# Interface variants of a minibinder against a DUF551 domain-containing protein

The target was a DUF551 domain-containing protein from the Burkholderia cepacia complex.

Target sequence: MKITDDMLTEWRKQFEAEFPMPPDCIWTGNGYSPTRYDAWRAQEYAHMWNGFVAGRRTTPDREAWQPIGTAPKFGDPIDIWGRYGRTPNCVWGKPTYVGGVRWVHEAGYDSNGPVFEIVVDPTHWMPLPTAPTSDKGGAR

Starting binder sequence: MRAEFERLFAQFEDEEVRQMFIDAFNELIAEGASDEEFARLRRAVLRNLRIDQRMQRRLRRARR

This is the structural model for those sequences.
């Protein structure tokens, strides 16, 4: 599918209606960019836009999100949609600082090792995308 | 297969997590689950063993 300027304009309007543009952020014609170094909110916004566009290019990805109550707890990692958007590579396991077994992801590292944080207010999940097939077309 | 899972379960120090996976394994047995479902469970157990081992290192360091 060829992305037109009209499609980008409409997607931009939808995106900005859902997620207000942060300070120090500018539209470049095909994405968002920070206007200052250390504009981390603008950099985050640019990354969100790239994910938004990727979702619109592949219609099945939008429809792959399922209610969190159907998520498999004892299988491969999943992506979860929660309060702060998509969190990749989530597993059902013990969080570092909270009791119980929850949906967690590796959120960082401190002096005692990796930190596993809960996904806040999870609502939906999807399977991880299958790795792209890089068919080299060798001999048959 | 059962013996491999029993060896993995024994490695958990967190009893709640160990019992959770024992119960999940027994449920797959009762359902007559496929080899792929058991493979997915094995991978989940291995991931959680890594979490458990790192938590135990954290707790040991925090006691200093």
């Amino acid at each position: 599918m060829k992305i037109t300027d009209d499609m980008l304009t409409e997607w931009r309007k939808q995106f900005e209606a859902e997620f207000p543009m942060p300070p120090d952020c500018i539209w470049t014609g095909n994405g968002y960019s920070p206007t200052r170094y250390d504009a981390w909110r603008a950099q985050e916004y640019a990354h969100m836009w790239n994910g938004f566009v990727a979702g619109r290019r592949t219609t099945p990805d939008r429809e792959a999100w399922q209610p969190i109550g159907t998520a498999p707890k004892f299988g491969d990692p999943i992506d979860i949609w929660g309060r702060y958007g998509r969190t990749p590579n989530c597993v059902w396991g013990k969080p570092t600082y909270v009791g119980g077994v929850r949906w967690v992801h590796e959120a960082g590292y401190d002096s005692n090792g990796p930190v596993f944080e809960i996904v806040v207010d999870p609502t939906h999940w999807m399977p991880l995308p299958t790795a792209p097939t890089s068919d080299k077309g060798g001999a048959r | 297969m059962r013996a491999e899972f029993e060896r993995l379960f024994a490695q958990f120090e967190d009893e709640e997590v160990r019992q959770m996976f024992i119960d999940a394994f027994n449920e797959l047995i009762a359902e007559g689950a496929s080899d792929e479902e058991f493979a997915r469970l094995r991978r989940a157990v291995l991931r959680n063993l890594r979490i458990d081992q790192r938590m135990q290192r954290r707790l040991r360091r925090a006691r200093r």

All structures and binding effects were computed rather than measured, and may be in error.

## Polar contacts around target Trp92 and Lys94

The first mutant assessed was Asn48Arg, and its predicted binding was far weaker than that of the parent (the best design so far, here the starting binder). Asn48, in binder helix 3, had formed a hydrogen bond with the backbone of target Trp92. With arginine there, the binder could not be placed reliably on the target. A backbone partner allows little adjustment in distance, so a short amide may have fitted where a long, charged side chain did not.

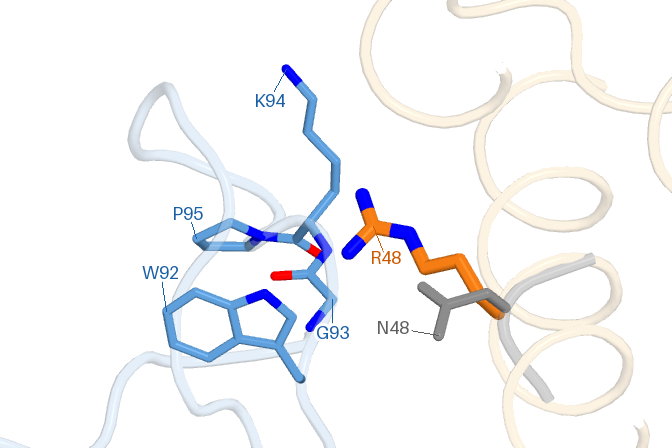
Asn48Arg overlaid on the parent's pose near target Trp92, Gly93 and Lys94, with the old side chain in gray, the new one in orange and target residues in blue. Each close-up shows one of several predicted models, with close polar atoms joined by dashes; a bond that most other predictions lack is treated as absent in the text.

Predicted affinity for the Glu16His mutant fell sharply. Glu16, in binder helix 2, had formed a salt bridge with target Lys94, and the mutant had no well-defined binding mode. Histidine is mostly uncharged at neutral pH and was probably a poor substitute for a carboxylate beside the lysine.

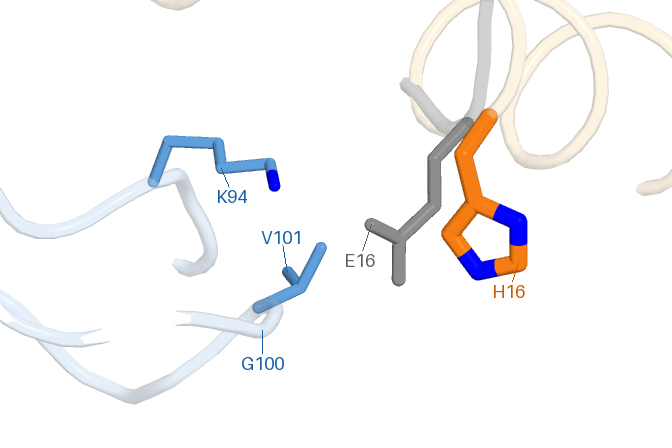
Glu16His overlaid on the parent's pose, with target Lys94, Gly100 and Val101.

The Glu16Val/Arg43Lys mutations severely compromised modelled affinity. Valine removed the acid that paired with target Lys94, while lysine kept the positive charge in helix 3 but replaced the guanidinium group that paired with target Asp76. No dependable complex emerged, and because both salt bridges were altered together, the loss could not be apportioned between them.

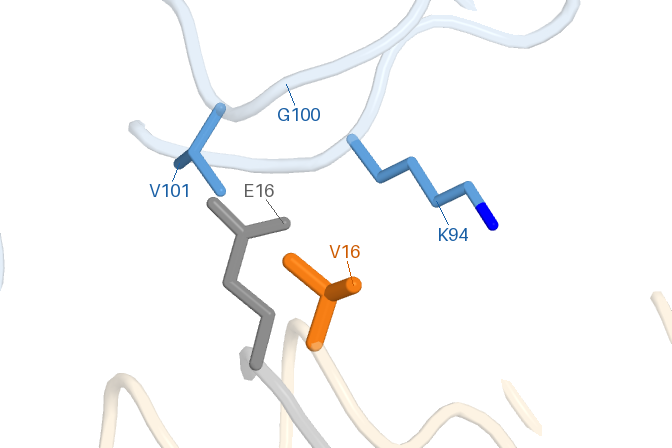
Glu16Val beside target Lys94, Gly100 and Val101.

Relative to the parent, Asp14Gln was predicted to be highly detrimental to binding. Asp14, in the binder loop before helix 2, had shared target Lys94 with Glu16 as a salt-bridge partner. The longer, neutral glutamine left the binder's placement uncertain, suggesting that the ability to form hydrogen bonds did not make up for the missing charge.

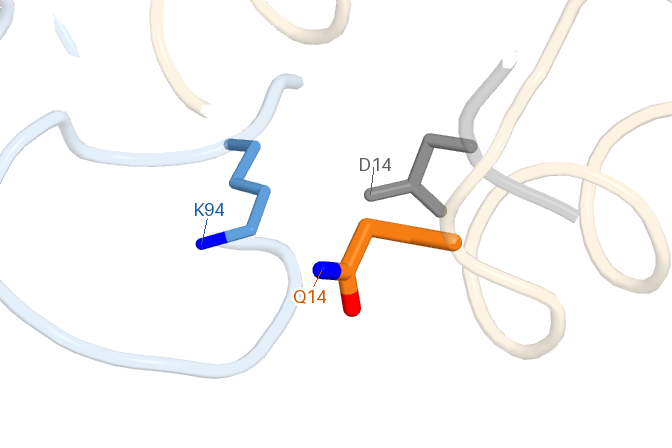
Asp14Gln beside target Lys94.

## Helix 3 and the target loops

Carrying Asn48Leu/Arg54Val, the binder was expected to attach less firmly. Leucine resembles asparagine in size, but its side chain cannot form the hydrogen bond to the backbone of target Trp92. Binder Arg54 had rested against target Pro114, and the β-branched valine that replaced it is generally less suited to a helix. Either mutation could have contributed, and the modelled complex was too uncertain to distinguish them.

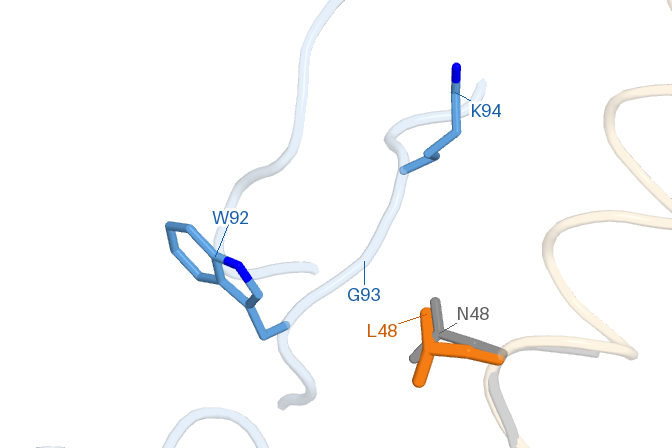
Asn48Leu with target Trp92, Gly93 and Lys94.

For the Arg61Thr mutant, computed binding was on par with that of the parent. Arg61, near the end of binder helix 3, had only grazed target Ser111 and Asn112, whereas threonine formed a hydrogen bond with Asn112. A bond at the rim of an interface competes with water, which may explain why it brought no clear benefit. The mutation was not retained.

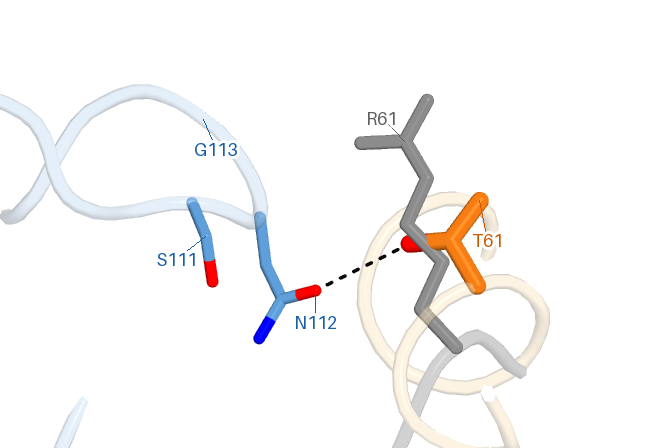
Arg61Thr with target Ser111, Asn112 and Gly113.

Predicted affinity for the Arg43Tyr mutant dropped steeply. The parent's salt bridge from Arg43 to target Asp76 was no longer possible, and no convincing bound arrangement was found. Tyrosine can donate a hydrogen bond, but its neutral, rigid ring apparently could not stand in for a flexible cation facing this acidic residue.

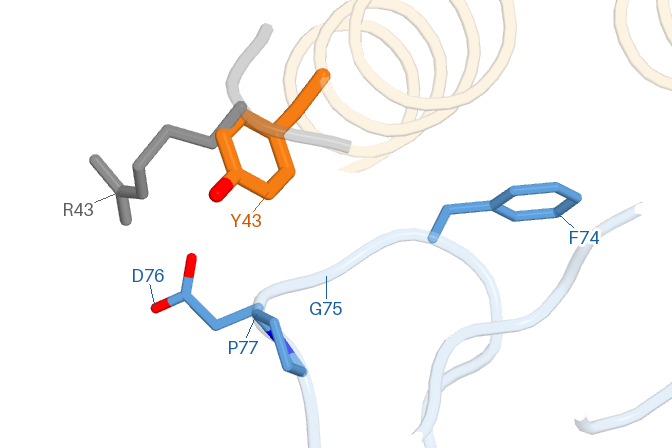
Arg43Tyr with target Phe74, Gly75, Asp76 and Pro77.

The Asp14Glu/Met55Lys mutations greatly reduced computed affinity. Glutamate preserved the charge facing target Lys94 but lengthened the side chain by a methylene group. Lysine introduced a charge where Met55, in binder helix 3, had lain against target Thr96. Altered salt-bridge geometry and a poorly accommodated charge were both plausible causes, but there was no trustworthy structure against which to check either.

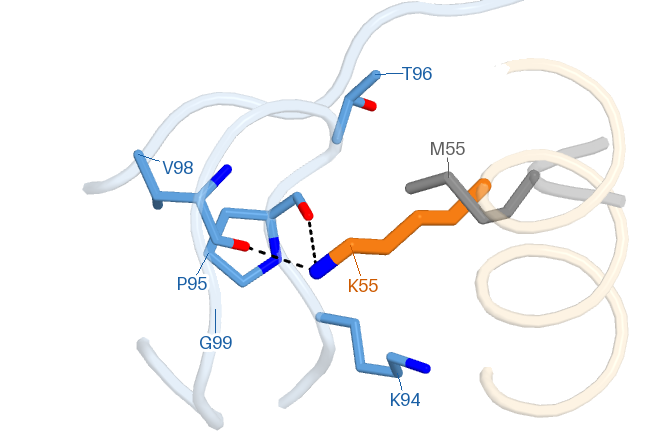
Met55Lys with target Lys94, Pro95 and Thr96.

## The surfaces around target Phe74 and Phe116

Ala24Tyr/Ile51Met was predicted to be beneficial relative to the parent, which was still the starting binder. In helix 2, Tyr24 kept the contact that alanine had made with target Phe74. In helix 3, Met51 maintained the contact with target Phe116 and also reached Val91, both in strands, as might suit a flexible, unbranched hydrophobic side chain.

Elsewhere, binder Glu16 gained packing against target Lys94 and Val101, and binder Arg47 met target Val91 but lost its salt bridge to Asp76. Binder Leu41 eased away from target Phe74, and binder Arg58 lost its hydrogen bond to target Tyr97. Neither mutation could be credited alone, and the double mutant became the parent.

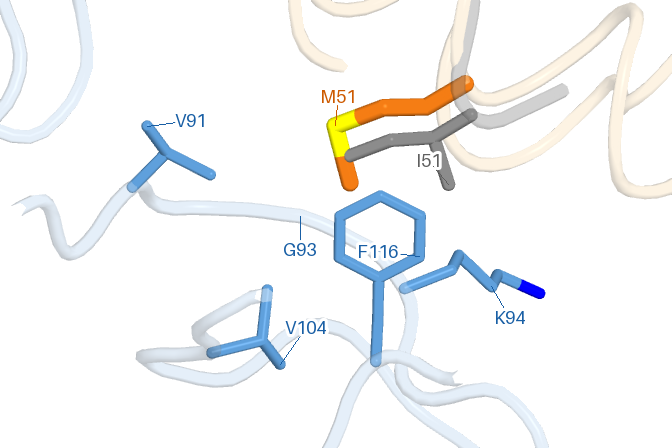
Ile51Met with target Val91, Gly93, Val104 and Phe116.

With Arg43Val, the binder was expected to hold the target far less firmly. Valine has neither the reach nor the charge to reproduce the salt bridge with target Asp76, and the binder's position became unresolved. Together with the tyrosine result, this suggested that neutral side chains, large or small, served this position poorly.

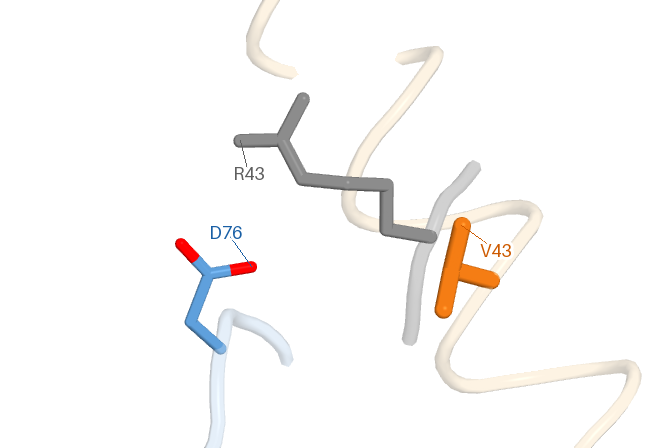
Arg43Val beside target Asp76.

The next mutant was Tyr24Glu, whose modelled binding roughly matched that of the parent. Glutamate still lay against target Phe74, presumably through its methylene groups, and binder Leu41 regained its contact with that ring. Binder Met51 exchanged target Val91 for Gly93, while binder Glu16 lost its packing against target Lys94. An aromatic side chain therefore seemed dispensable at position 24, although the parent kept its tyrosine.

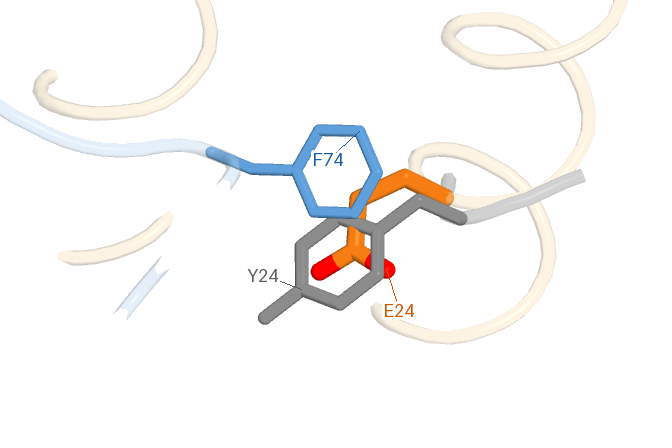
Tyr24Glu beside target Phe74.

Predicted affinity for the Leu41Glu mutant was much lower. Leu41, in binder helix 3, had only brushed target Phe74 in the parent, yet the mutant could not be positioned with any certainty. So slight a contact did not explain the size of the loss. Leucine may have supported the binder's own helical packing, or a carboxylate may have been costly in these nonpolar surroundings.

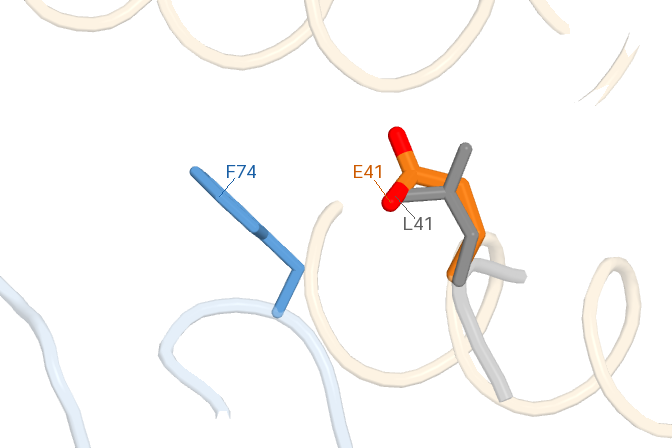
Leu41Glu beside target Phe74.

## Helix 3 near target Pro114

The Arg54Ala mutation boosted computed affinity and was carried forward. Alanine preserved the contact with target Pro114, so the long arginine side chain was not needed for it. Binder Arg47 recovered its salt bridge with target Asp76 and binder Met51 reached target Gly93, while both left target Val91. Binder Arg57 also gained a hydrogen bond to the backbone of target Asn112. A small, helix-favoring residue may have let the helix settle more comfortably against the proline.

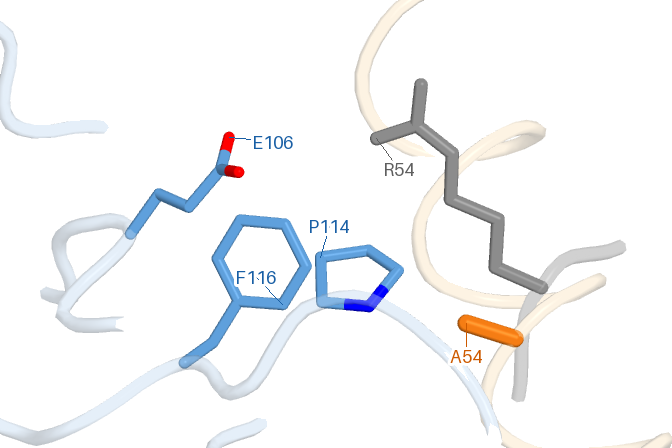
Arg54Ala with target Glu106, Pro114 and Phe116.

Compared with this new parent, Met51Pro was predicted to be very damaging to binding. Met51 had nestled against target Gly93, Lys94 and Phe116, and the mutant yielded no credible complex. Proline lacks both methionine's reach and the backbone amide hydrogen needed within a helix, so it probably sacrificed packing and distorted helix 3 as well.

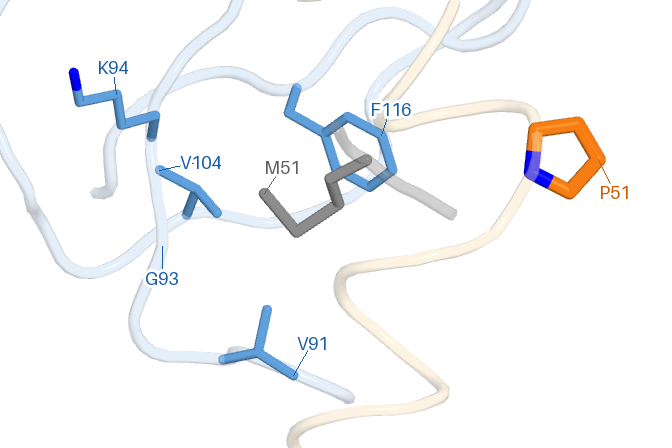
Met51Pro overlaid on the parent's pose, with target Val91, Gly93, Lys94 and Phe116.

Carrying Arg57Gln, the binder was expected to attach more firmly, and this mutant became the parent. Arg57 had formed a hydrogen bond with the backbone of target Asn112, whereas glutamine made no persistent contact with the target. However, binder Arg47 and Met51 both returned to target Val91, and binder Arg58 regained its hydrogen bond to target Tyr97. The benefit thus appeared indirect, perhaps because removing a neighboring positive charge allowed Arg58 to sit better.

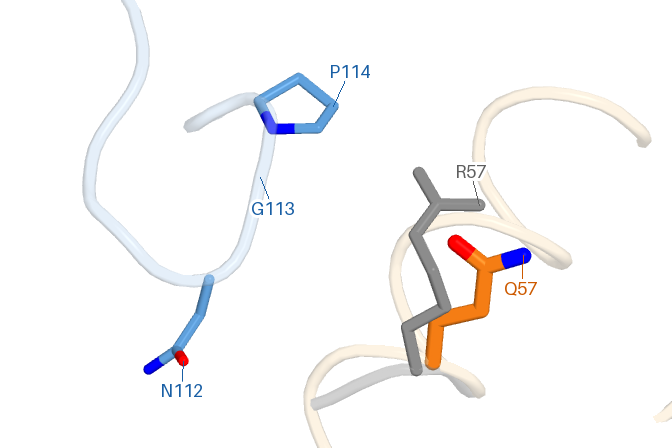
Arg57Gln with target Asn112, Gly113 and Pro114.

When the Arg58Trp mutant was assessed, its predicted binding was far weaker than the parent's. Arg58 had lain against target Thr96 and Asn112, formed a salt bridge with Asp110, and made hydrogen bonds to Tyr97 and the backbone of Gly113 and Pro114. Tryptophan merely rested against Tyr97. Binder Met55 also shifted from target Thr96 to Lys94, and binder Arg47 lost target Val91. The site appeared to need the charge and spread of hydrogen-bond donors that a guanidinium group offers and an indole cannot match.

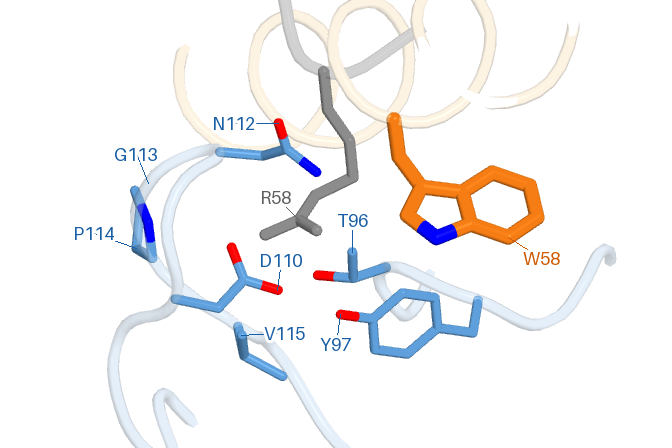
Arg58Trp with target Thr96, Tyr97, Asp110, Asn112, Gly113 and Pro114.

## Loop contacts at target Thr96, Lys94 and Gly75

Predicted affinity for the Met55His mutant went down. Methionine had fitted against target Thr96, but histidine made only glancing contact with it, and binder Glu16 lost its packing against target Lys94. A flexible, nonpolar chain probably matched the threonine's surface better than a rigid, polar ring did.

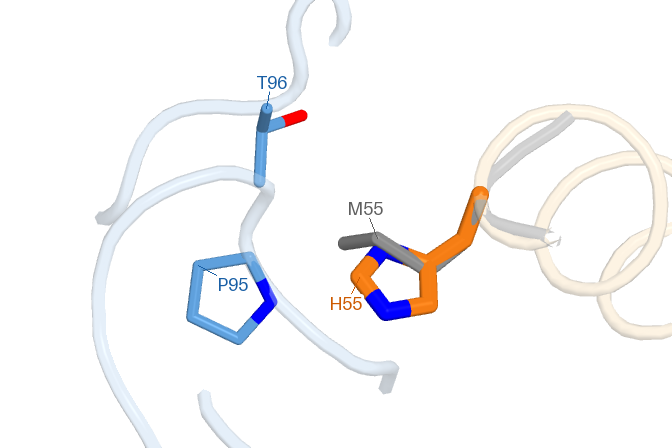
Met55His beside target Pro95 and Thr96.

The Asp14Val mutation compromised modelled affinity. Valine still touched target Lys94 but could not form the salt bridge, and binder Glu16 lost both its salt bridge and its packing with the same lysine. As with glutamine, a neutral residue at position 14 was unfavorable, and the effect on Glu16 suggested that the binder's two acids held the lysine cooperatively.

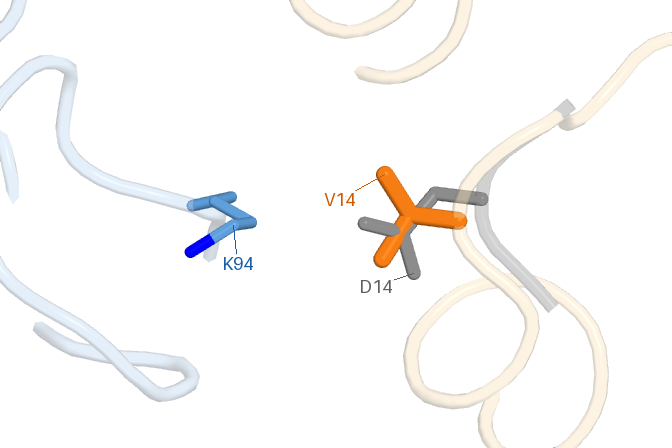
Asp14Val beside target Lys94.

Ala44Ile was predicted to be strongly detrimental relative to the parent. Ala44, in binder helix 3, had sat against target Phe74 and Gly75, and the mutant had no clear bound orientation. A methyl group facing a glycine implies a close approach to the target backbone, so the branched isoleucine probably did not fit. Alanine was kept.

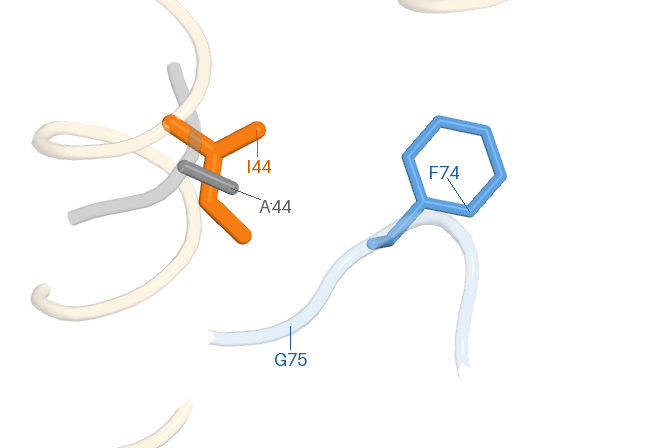
Ala44Ile beside target Phe74 and Gly75.

## The interface as a whole

The best design of the series carried Ala24Tyr/Ile51Met/Arg54Ala/Arg57Gln. Its predicted binding was far stronger than that of the starting binder, and its interface was modelled with confidence.

Final binder sequence: MRAEFERLFAQFEDEEVRQMFIDYFNELIAEGASDEEFARLRRAVLRNLRMDQAMQQRLRRARR

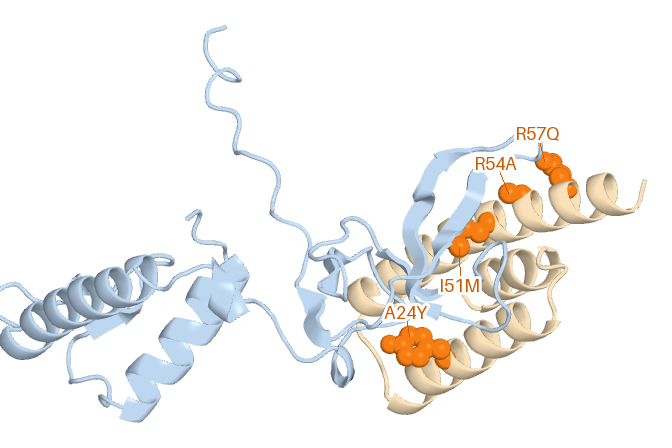
The final complex, with the target in pale blue, the binder in pale orange and the side chains that differ from the start as orange spheres.

The predictions favored a binder that met each of the target's exposed interface charges with an opposite one: Asp14 and Glu16 for target Lys94, Arg43 for target Asp76, and Arg58 for target Asp110 and the nearby hydrogen-bond acceptors. They also favored a short amide at binder position 48, facing the backbone of target Trp92.

For packing, the preferred binder had a small residue at position 44, leucine at 41 and flexible hydrophobic side chains at 51 and 55, although Met51 was only introduced together with Tyr24. Binder Met20 and Phe21 covered target Phe74, and binder Arg47 also paired with target Asp76, but these positions were never varied. Alanine at binder position 54 and glutamine at 57 were preferred to arginine, whereas positions 24 and 61 tolerated the alternatives tried.

The changes to avoid, according to the predictions, were neutralizing binder position 14, 16, 43 or 58, adding bulk at 44, and placing an acid at 41, arginine at 48, proline at 51 or a polar ring at 55.